Side-chain swaps in a minibinder against a Nocardiopsis GntR family regulator

A proline near the start of a helix, followed by two threonines and a nearby pair of arginines, marked the site studied on the target, a DNA-binding GntR family transcriptional regulator from Nocardiopsis. All structures and binding outcomes reported here came from computation, not from experiment.

Target sequence: MANTPEQPYLKVLNALRSAVDSGSLSPGDKYPSINELVKEHGVAPTTARRALTKLQEAGIAEPRHGIGWFVTVPPPPQATLEERVASLEVEVRELREQLDSRVS

Starting binder, 74 residues: SDDDDDDDEIVEAFARIFQKLLKNDDDNDADEKAFKNLLQKYRGNARRIQRKLKRRVPPLDRDVVEDLFKFYLS

This is the structural model for those sequences.
Amino acid sequence: MANTPEQPYLKVLNALRSAVDSGSLSPGDKYPSINELVKEHGVAPTTARRALTKLQEAGIAEPRHGIGWFVTVPPPPQATLEERVASLEVEVRELREQLDSRVS
Amino acid sequence: SDDDDDDDEIVEAFARIFQKLLKNDDDNDADEKAFKNLLQKYRGNARRIQRKLKRRVPPLDRDVVEDLFKFYLS
């Protein structure tokens, strides 16, 4: 399938998201390891890790130290991703203002 | 003075770039290039730097450090 150019982590994220949405990966299944994702997609390990972290933020991935990343059932939404981003943007803005006042 | 003092400053630089690579949602082409270039500059010390960097990161991130060093040193 021809793809548009994407940021590398989005390529990995979309592939994993599609596998979960299609049922090829089900809750309790193990996601590919970071090393497998690096080899499969040709991305840096930090890029592969970022994709998994995005899935974790969506509630559909969970790390188990020393074992790997696993598909989870997402919790009921209490705060959408947009609401969480908005809250973080406020925090970043406040921190930047504090830093700017100290520098100048 | 000692190699350890120089290593600590270098390891701190790696740690800062590594945190940006993990933390930022933006595409990090500049930070990836910075990490790669720094690692190539200090490749003779890479194993020591890797060990010290792993001690500065949470356990979940340590495998990522290992894989990142392998990725750019290959």
């Amino acid at each position: 399938m021809a793809n548009t150019p994407e940021q590398p982590y989005l390529k990995v994220l979309n592939a994993l998201r599609s596998a979960v949405d299609s049922g090829s990966l089900s809750p309790g299944d193990k996601y590919p390891s970071i090393n497998e994702l690096v080899k499969e997609h040709g991305v840096a390990p930090t890029t592969a890790r970022r994709a998994l972290t995005k899935l974790q933020e969506a509630g559909i991935a969970e790390p188990r130290h020393g074992i790997g990343w696993f598909v989870t059932v997402p919790p009921p939404p209490q705060a959408t991703l947009e609401e969480r981003v908005a809250s973080l943007e406020v925090e970043v803005r406040e921190l930047r203002e504090q830093l700017d006042s100290r520098v100048s | 003075s000692d190699d350890d003092d120089d290593d600590d400053e270098i390891v701190e630089a790696f740690a800062r770039i590594f945190q940006k690579l993990l933390k930022n949602d933006d595409d990090n082409d500049a930070d990836e290039k910075a990490f790669k270039n720094l690692l190539q500059k200090y490749r003779g010390n890479a194993r020591r730097i890797q060990r010290k960097l792993k001690r500065r990161v949470p356990p979940l991130d340590r495998d990522v450090v290992e894989d990142l060093f392998k990725f750019y040193l290959s």

In the starting model, the binder's fourth helix laid V64, L68 and F71 around target P45, and its first helix brought F18, L21 and L22 against target T46. Binder D61 and D25 formed salt bridges with target R49 and K54, respectively. Every swap was made in the binder, and each mutant was compared with the parent sequence, meaning the best design up to that point.

L60→R was predicted to destabilize the complex. The leucine, in the fourth helix, had rested against target R49 and P63, whereas the mutant could not be placed reliably. A positive charge near R49 may have been a liability in this background.

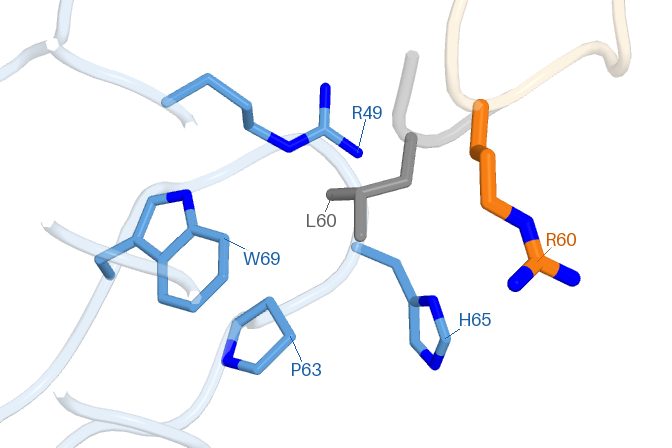
Binder L60→R beside target R49, P63, H65 and W69, with the old side chain gray, the new one orange and target residues blue. The close-ups each come from a single predicted structure, whose polar contacts are dashed; the text counts only contacts that most of the models share.

N24→A had a positive predicted effect and entered the parent sequence. The loop asparagine had only grazed target R50, while the alanine hydrogen-bonded to it through the backbone. Nearby, binder D27 gained contact with target P8 and Y9, including a hydrogen bond to the Y9 backbone, although binder L22 drew away from target T46 and R49. The smaller side chain probably let the loop settle closer.

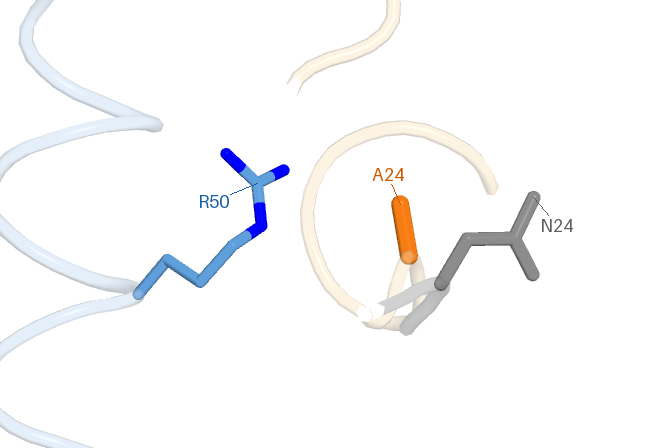
Binder N24→A beside target R50.

L68→Q was predicted to destabilize the complex greatly. This fourth-helix leucine had covered target P45 and T46, and no dependable binding mode emerged with glutamine. A polar amide is likely a poor partner for a proline ring and a threonine methyl group.

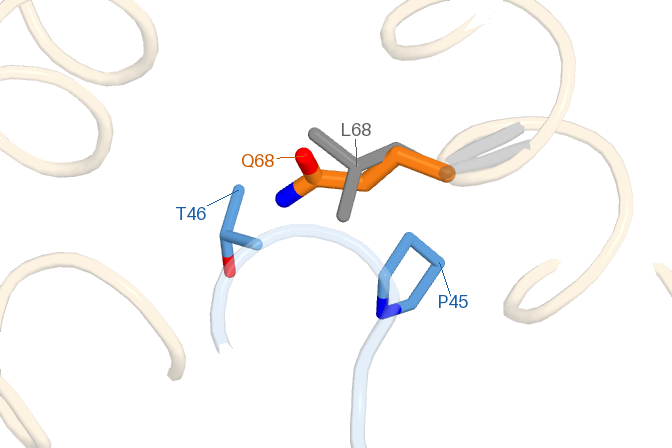
Binder L68→Q, laid onto the earlier design's pose, with target P45 and T46.

For P59→Q + F71→I, both in the fourth helix, the predicted effect was strongly negative. Binder P59 had scarcely reached target H65, but F71 had spread across target V38, V43, A44 and P45. The mutant's placement was uncertain. Removing the aromatic ring from that nonpolar patch seemed the likelier cause, though the swaps were not separated.

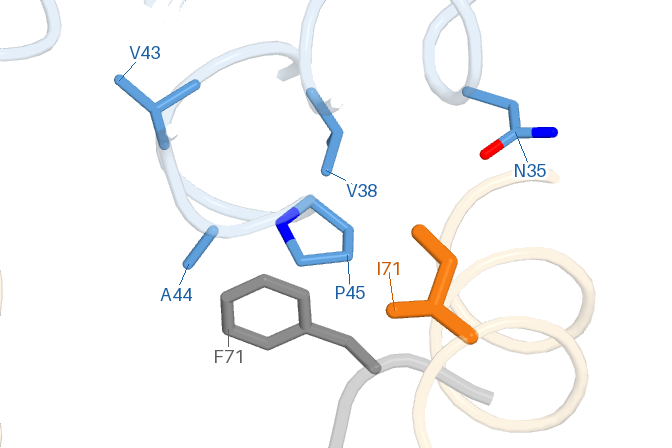
Binder F71→I among target N35, V38, V43, A44 and P45.

L21→E had a large negative predicted effect. From the first helix, the leucine had leaned on target T46 while its backbone hydrogen-bonded to target R50; the glutamate mutant gave no trustworthy arrangement. The cost of burying a carboxylate may have outweighed any attraction to the arginine.

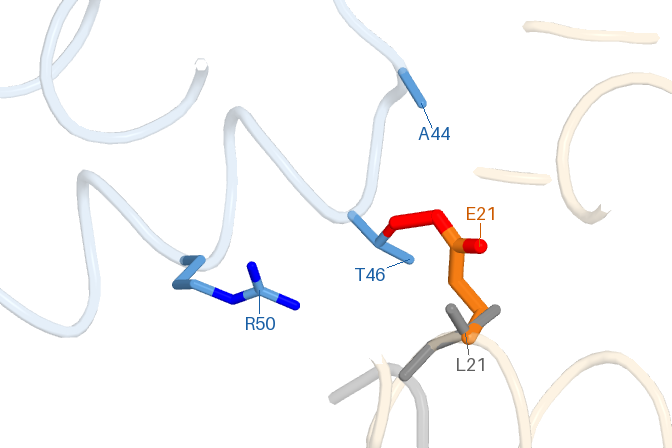
Binder L21→E near target A44, T46 and R50.

E32→D + V64→A was predicted to destabilize the complex. In the second helix, aspartate made a hydrogen bond to target T46 where glutamate had only brushed the surface. Alanine at position 64, however, kept the valine's contact with target R49 but not with T46. Binder L60 also lost target P63, and binder F71 lost target V43. Looser nonpolar packing plausibly cost more than the new bond returned.

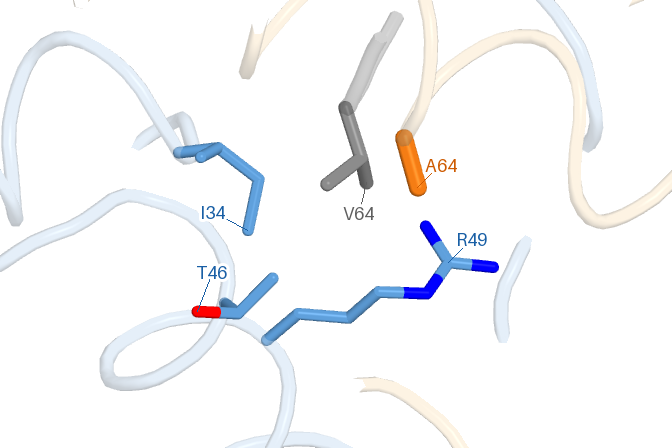
Binder V64→A near target I34, T46 and R49.

D26→E + F71→Y was predicted to stabilize the complex, and both swaps were kept. In the loop, glutamate gave up the aspartate's hydrogen bond to target Y9 but lay along both Q7 and Y9. Tyrosine covered target V38, V43, A44 and P45 as phenylalanine had. Either the longer acid or the added hydroxyl could have helped.

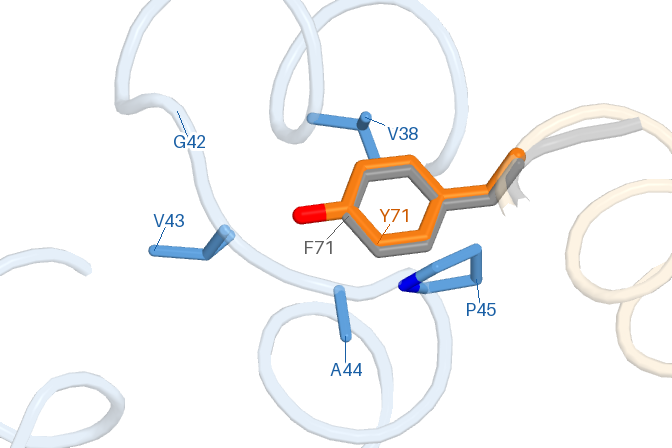
Binder F71→Y among target V38, G42, V43, A44 and P45.

The predicted effect of L60→R + D67→A was positive, and the pair joined the parent sequence. Arginine traded the leucine's contact with target P63 for a position close to the like-charged target R49, which did not explain the gain. Alanine, also in the fourth helix, stayed against target P45 and may have suited its nonpolar ring better than aspartate. L60→R alone had been unfavorable, hinting that D67→A helped, but the background had since changed.

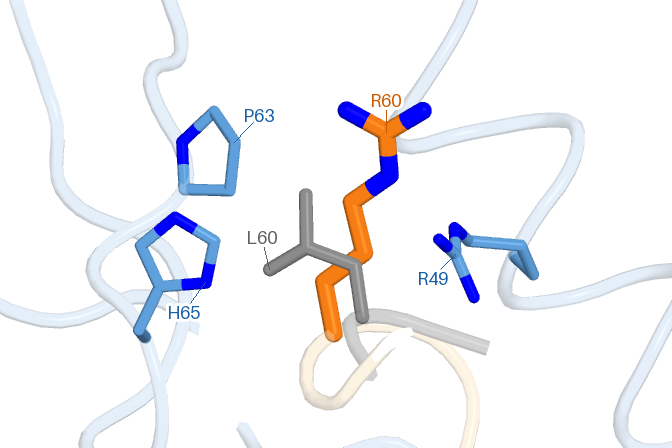
Binder L60→R beside target R49, P63 and H65.

E26→Q + Y71→H had a negative predicted effect. Glutamine sat against target Q7 and Y9, which glutamate only skimmed in the current parent sequence, and binder V64 gained contact with target T46. Histidine, however, reached only target P45, giving up V38, V43 and A44. Its smaller, more polar ring probably covered too little of the patch.

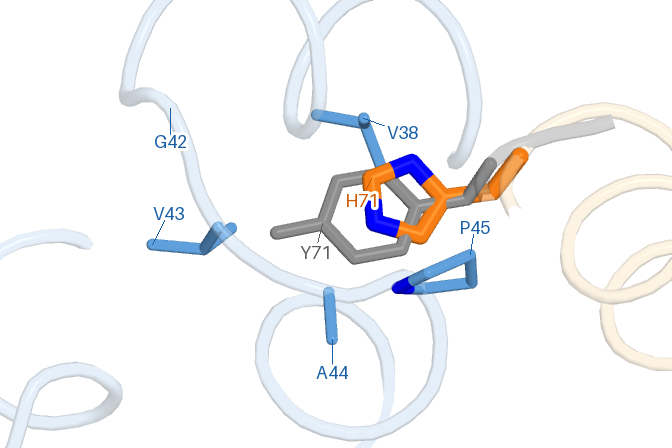
Binder Y71→H among target V38, G42, V43, A44 and P45.

D27→S was predicted to destabilize the complex severely. The loop aspartate had nestled against target P8, Y9 and T47, hydrogen-bonded to T47 and the Y9 backbone, and formed a salt bridge with target R50. Serine retained only the P8 contact and a backbone hydrogen bond to target Q7. The bridge from binder D25 to target K54 also disappeared. A short, neutral hydroxyl apparently could not replace the carboxylate in this network.

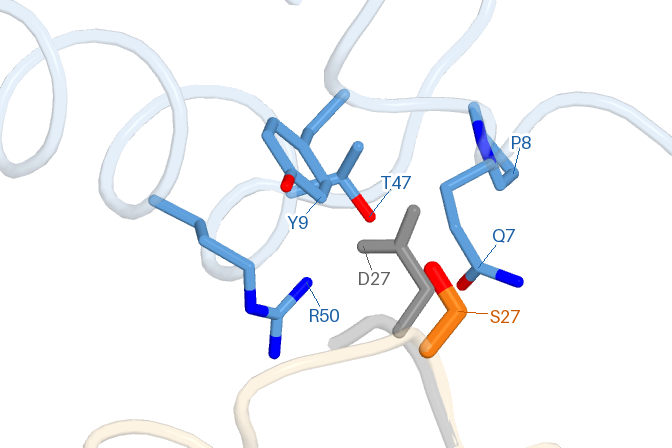
Binder D27→S with target Q7, P8, Y9, T47 and R50.

With D27→T + P59→H, the predicted effect was strongly negative. Threonine made only glancing contact with target Q7, P8, T47 and R50, losing the aspartate's polar bonds. Histidine met target H65 where proline had had no steady partner, but this seemed insufficient to offset the loss in the loop.

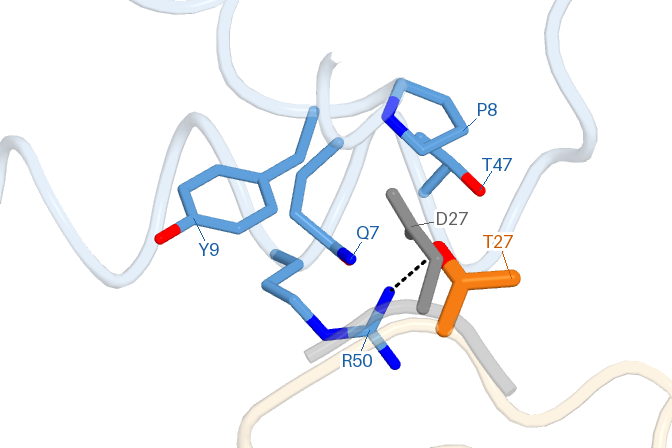
Binder D27→T with target Q7, P8, Y9, T47 and R50.

D25→E was predicted to be about neutral, so the parent sequence kept aspartate. Either acid formed the salt bridge from the loop to target K54, and binder V64 gained contact with target T46. The flexible lysine could presumably accommodate both side-chain lengths.

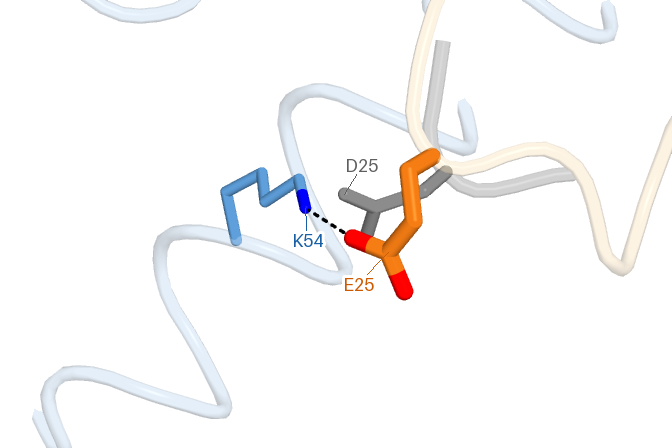
Binder D25→E beside target K54.

L22→D + A24→K was predicted to destabilize the complex greatly. Aspartate turned the leucine's faint contact with target R49 into a salt bridge, and lysine preserved the backbone hydrogen bond to target R50. Binder P59 gained contact with target H65, while binder E32 lost its hydrogen bond to target T46. These changes hardly explained so large a penalty. Repulsion between the lysine and R50, or a first helix weakened by aspartate, may have contributed.

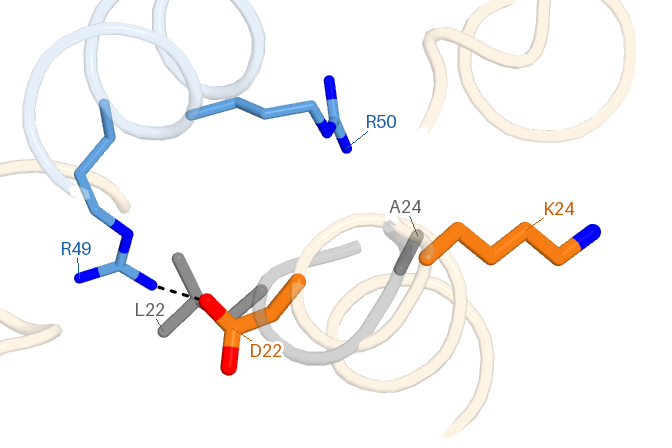
Binder L22→D + A24→K beside target R49 and R50.

L21→K + V64→A gave a large negative predicted effect. The leucine had contacted target T46 and R50, and the valine target P45 and R49; without them, the binder found no convincing position. Both charges tried at position 21 had now fared poorly, suggesting a need for a nonpolar side chain, although the smaller residue at 64 could have shared the blame.

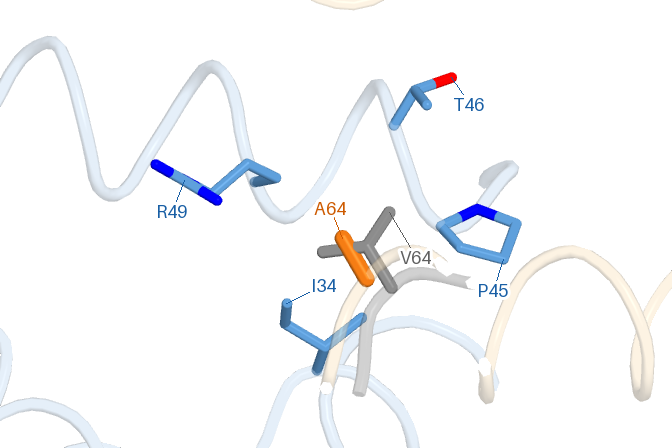
Binder V64→A near target I34, P45, T46 and R49.

D27→A + D63→E was predicted to destabilize the complex severely. Alanine lost the aspartate's hydrogen bonds and salt bridge and just grazed target Q7 and P8. In the fourth helix, glutamate turned a marginal contact with target I34 into close packing and a hydrogen bond to its backbone. That addition apparently could not make up for the loop network.

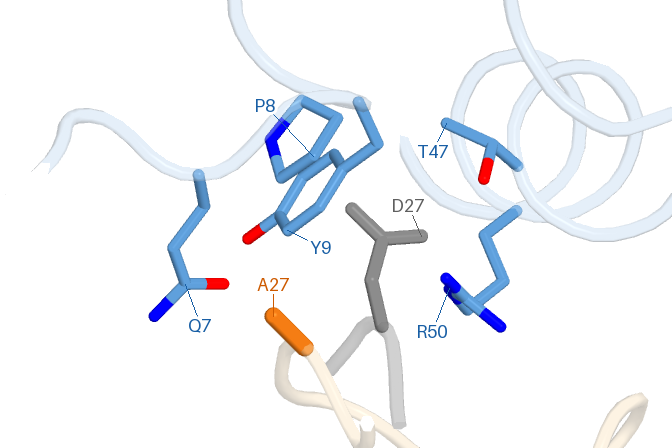
Binder D27→A with target Q7, P8, Y9, T47 and R50.

For D61→E + Y71→W, the predicted effect was negative. Glutamate lost the salt bridge that the fourth-helix aspartate had made with target R49. Tryptophan kept the tyrosine's partners and added target G42. The broken bridge was the more evident cause, though a cost from the bulkier ring could not be excluded.

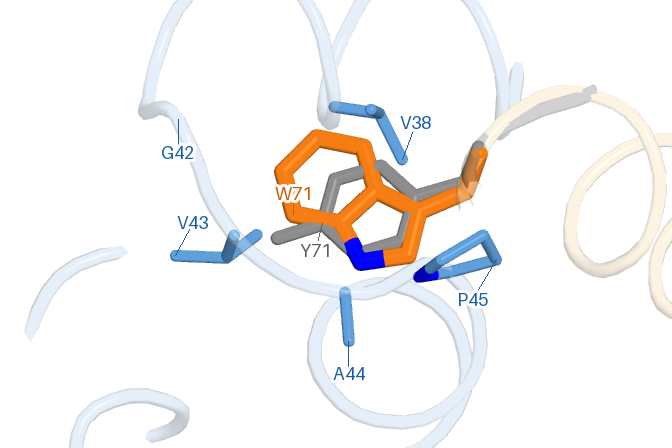
Binder Y71→W among target V38, G42, V43, A44 and P45.

D27→Y + Y71→F had a strongly negative predicted effect. Tyrosine at 27 kept only the backbone hydrogen bond to target Q7 and contact with target P8, whereas phenylalanine at 71 covered the same patch as before. The loss therefore probably arose in the loop, where a large neutral ring could not reproduce the aspartate's bonds.

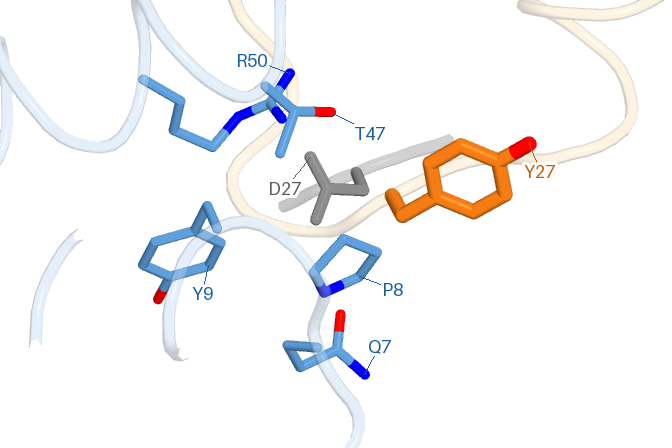
Binder D27→Y with target Q7, P8, Y9, T47 and R50.

The best design overall carried N24→A + D26→E + L60→R + D67→A + F71→Y. Together these swaps were predicted to stabilize the complex greatly relative to the start, and the interface was modelled with confidence.

Final binder: SDDDDDDDEIVEAFARIFQKLLKADEDNDADEKAFKNLLQKYRGNARRIQRKLKRRVPPRDRDVVEALFKYYLS

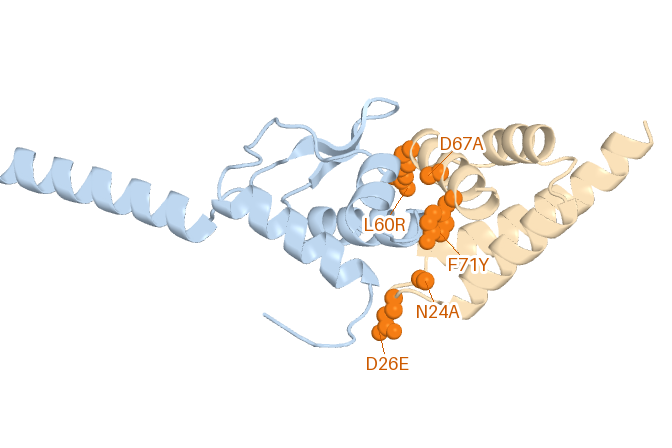
The whole final complex, with the target pale blue, the binder pale orange and side chains that differ from the start as orange spheres.

Against this target, the predictions favored a nonpolar center bordered by acids. Binder L21, V64 and L68 supplied aliphatic packing around target P45 and T46, and tyrosine or phenylalanine at 71 extended it over target V38, V43 and A44. Aspartate at 27 was the clearest polar preference, tying the loop to target Y9, T47 and R50, helped by a small alanine at 24. Aspartate at 61 paired with target R49, while either acid at 25 served target K54. The predictions disfavored glutamine at 68 and every mutant that replaced D27 or put a charge at 21. Evidence from paired swaps also cautioned against isoleucine or histidine at 71, alanine at 64, glutamate at 61, and aspartate at 22 combined with lysine at 24.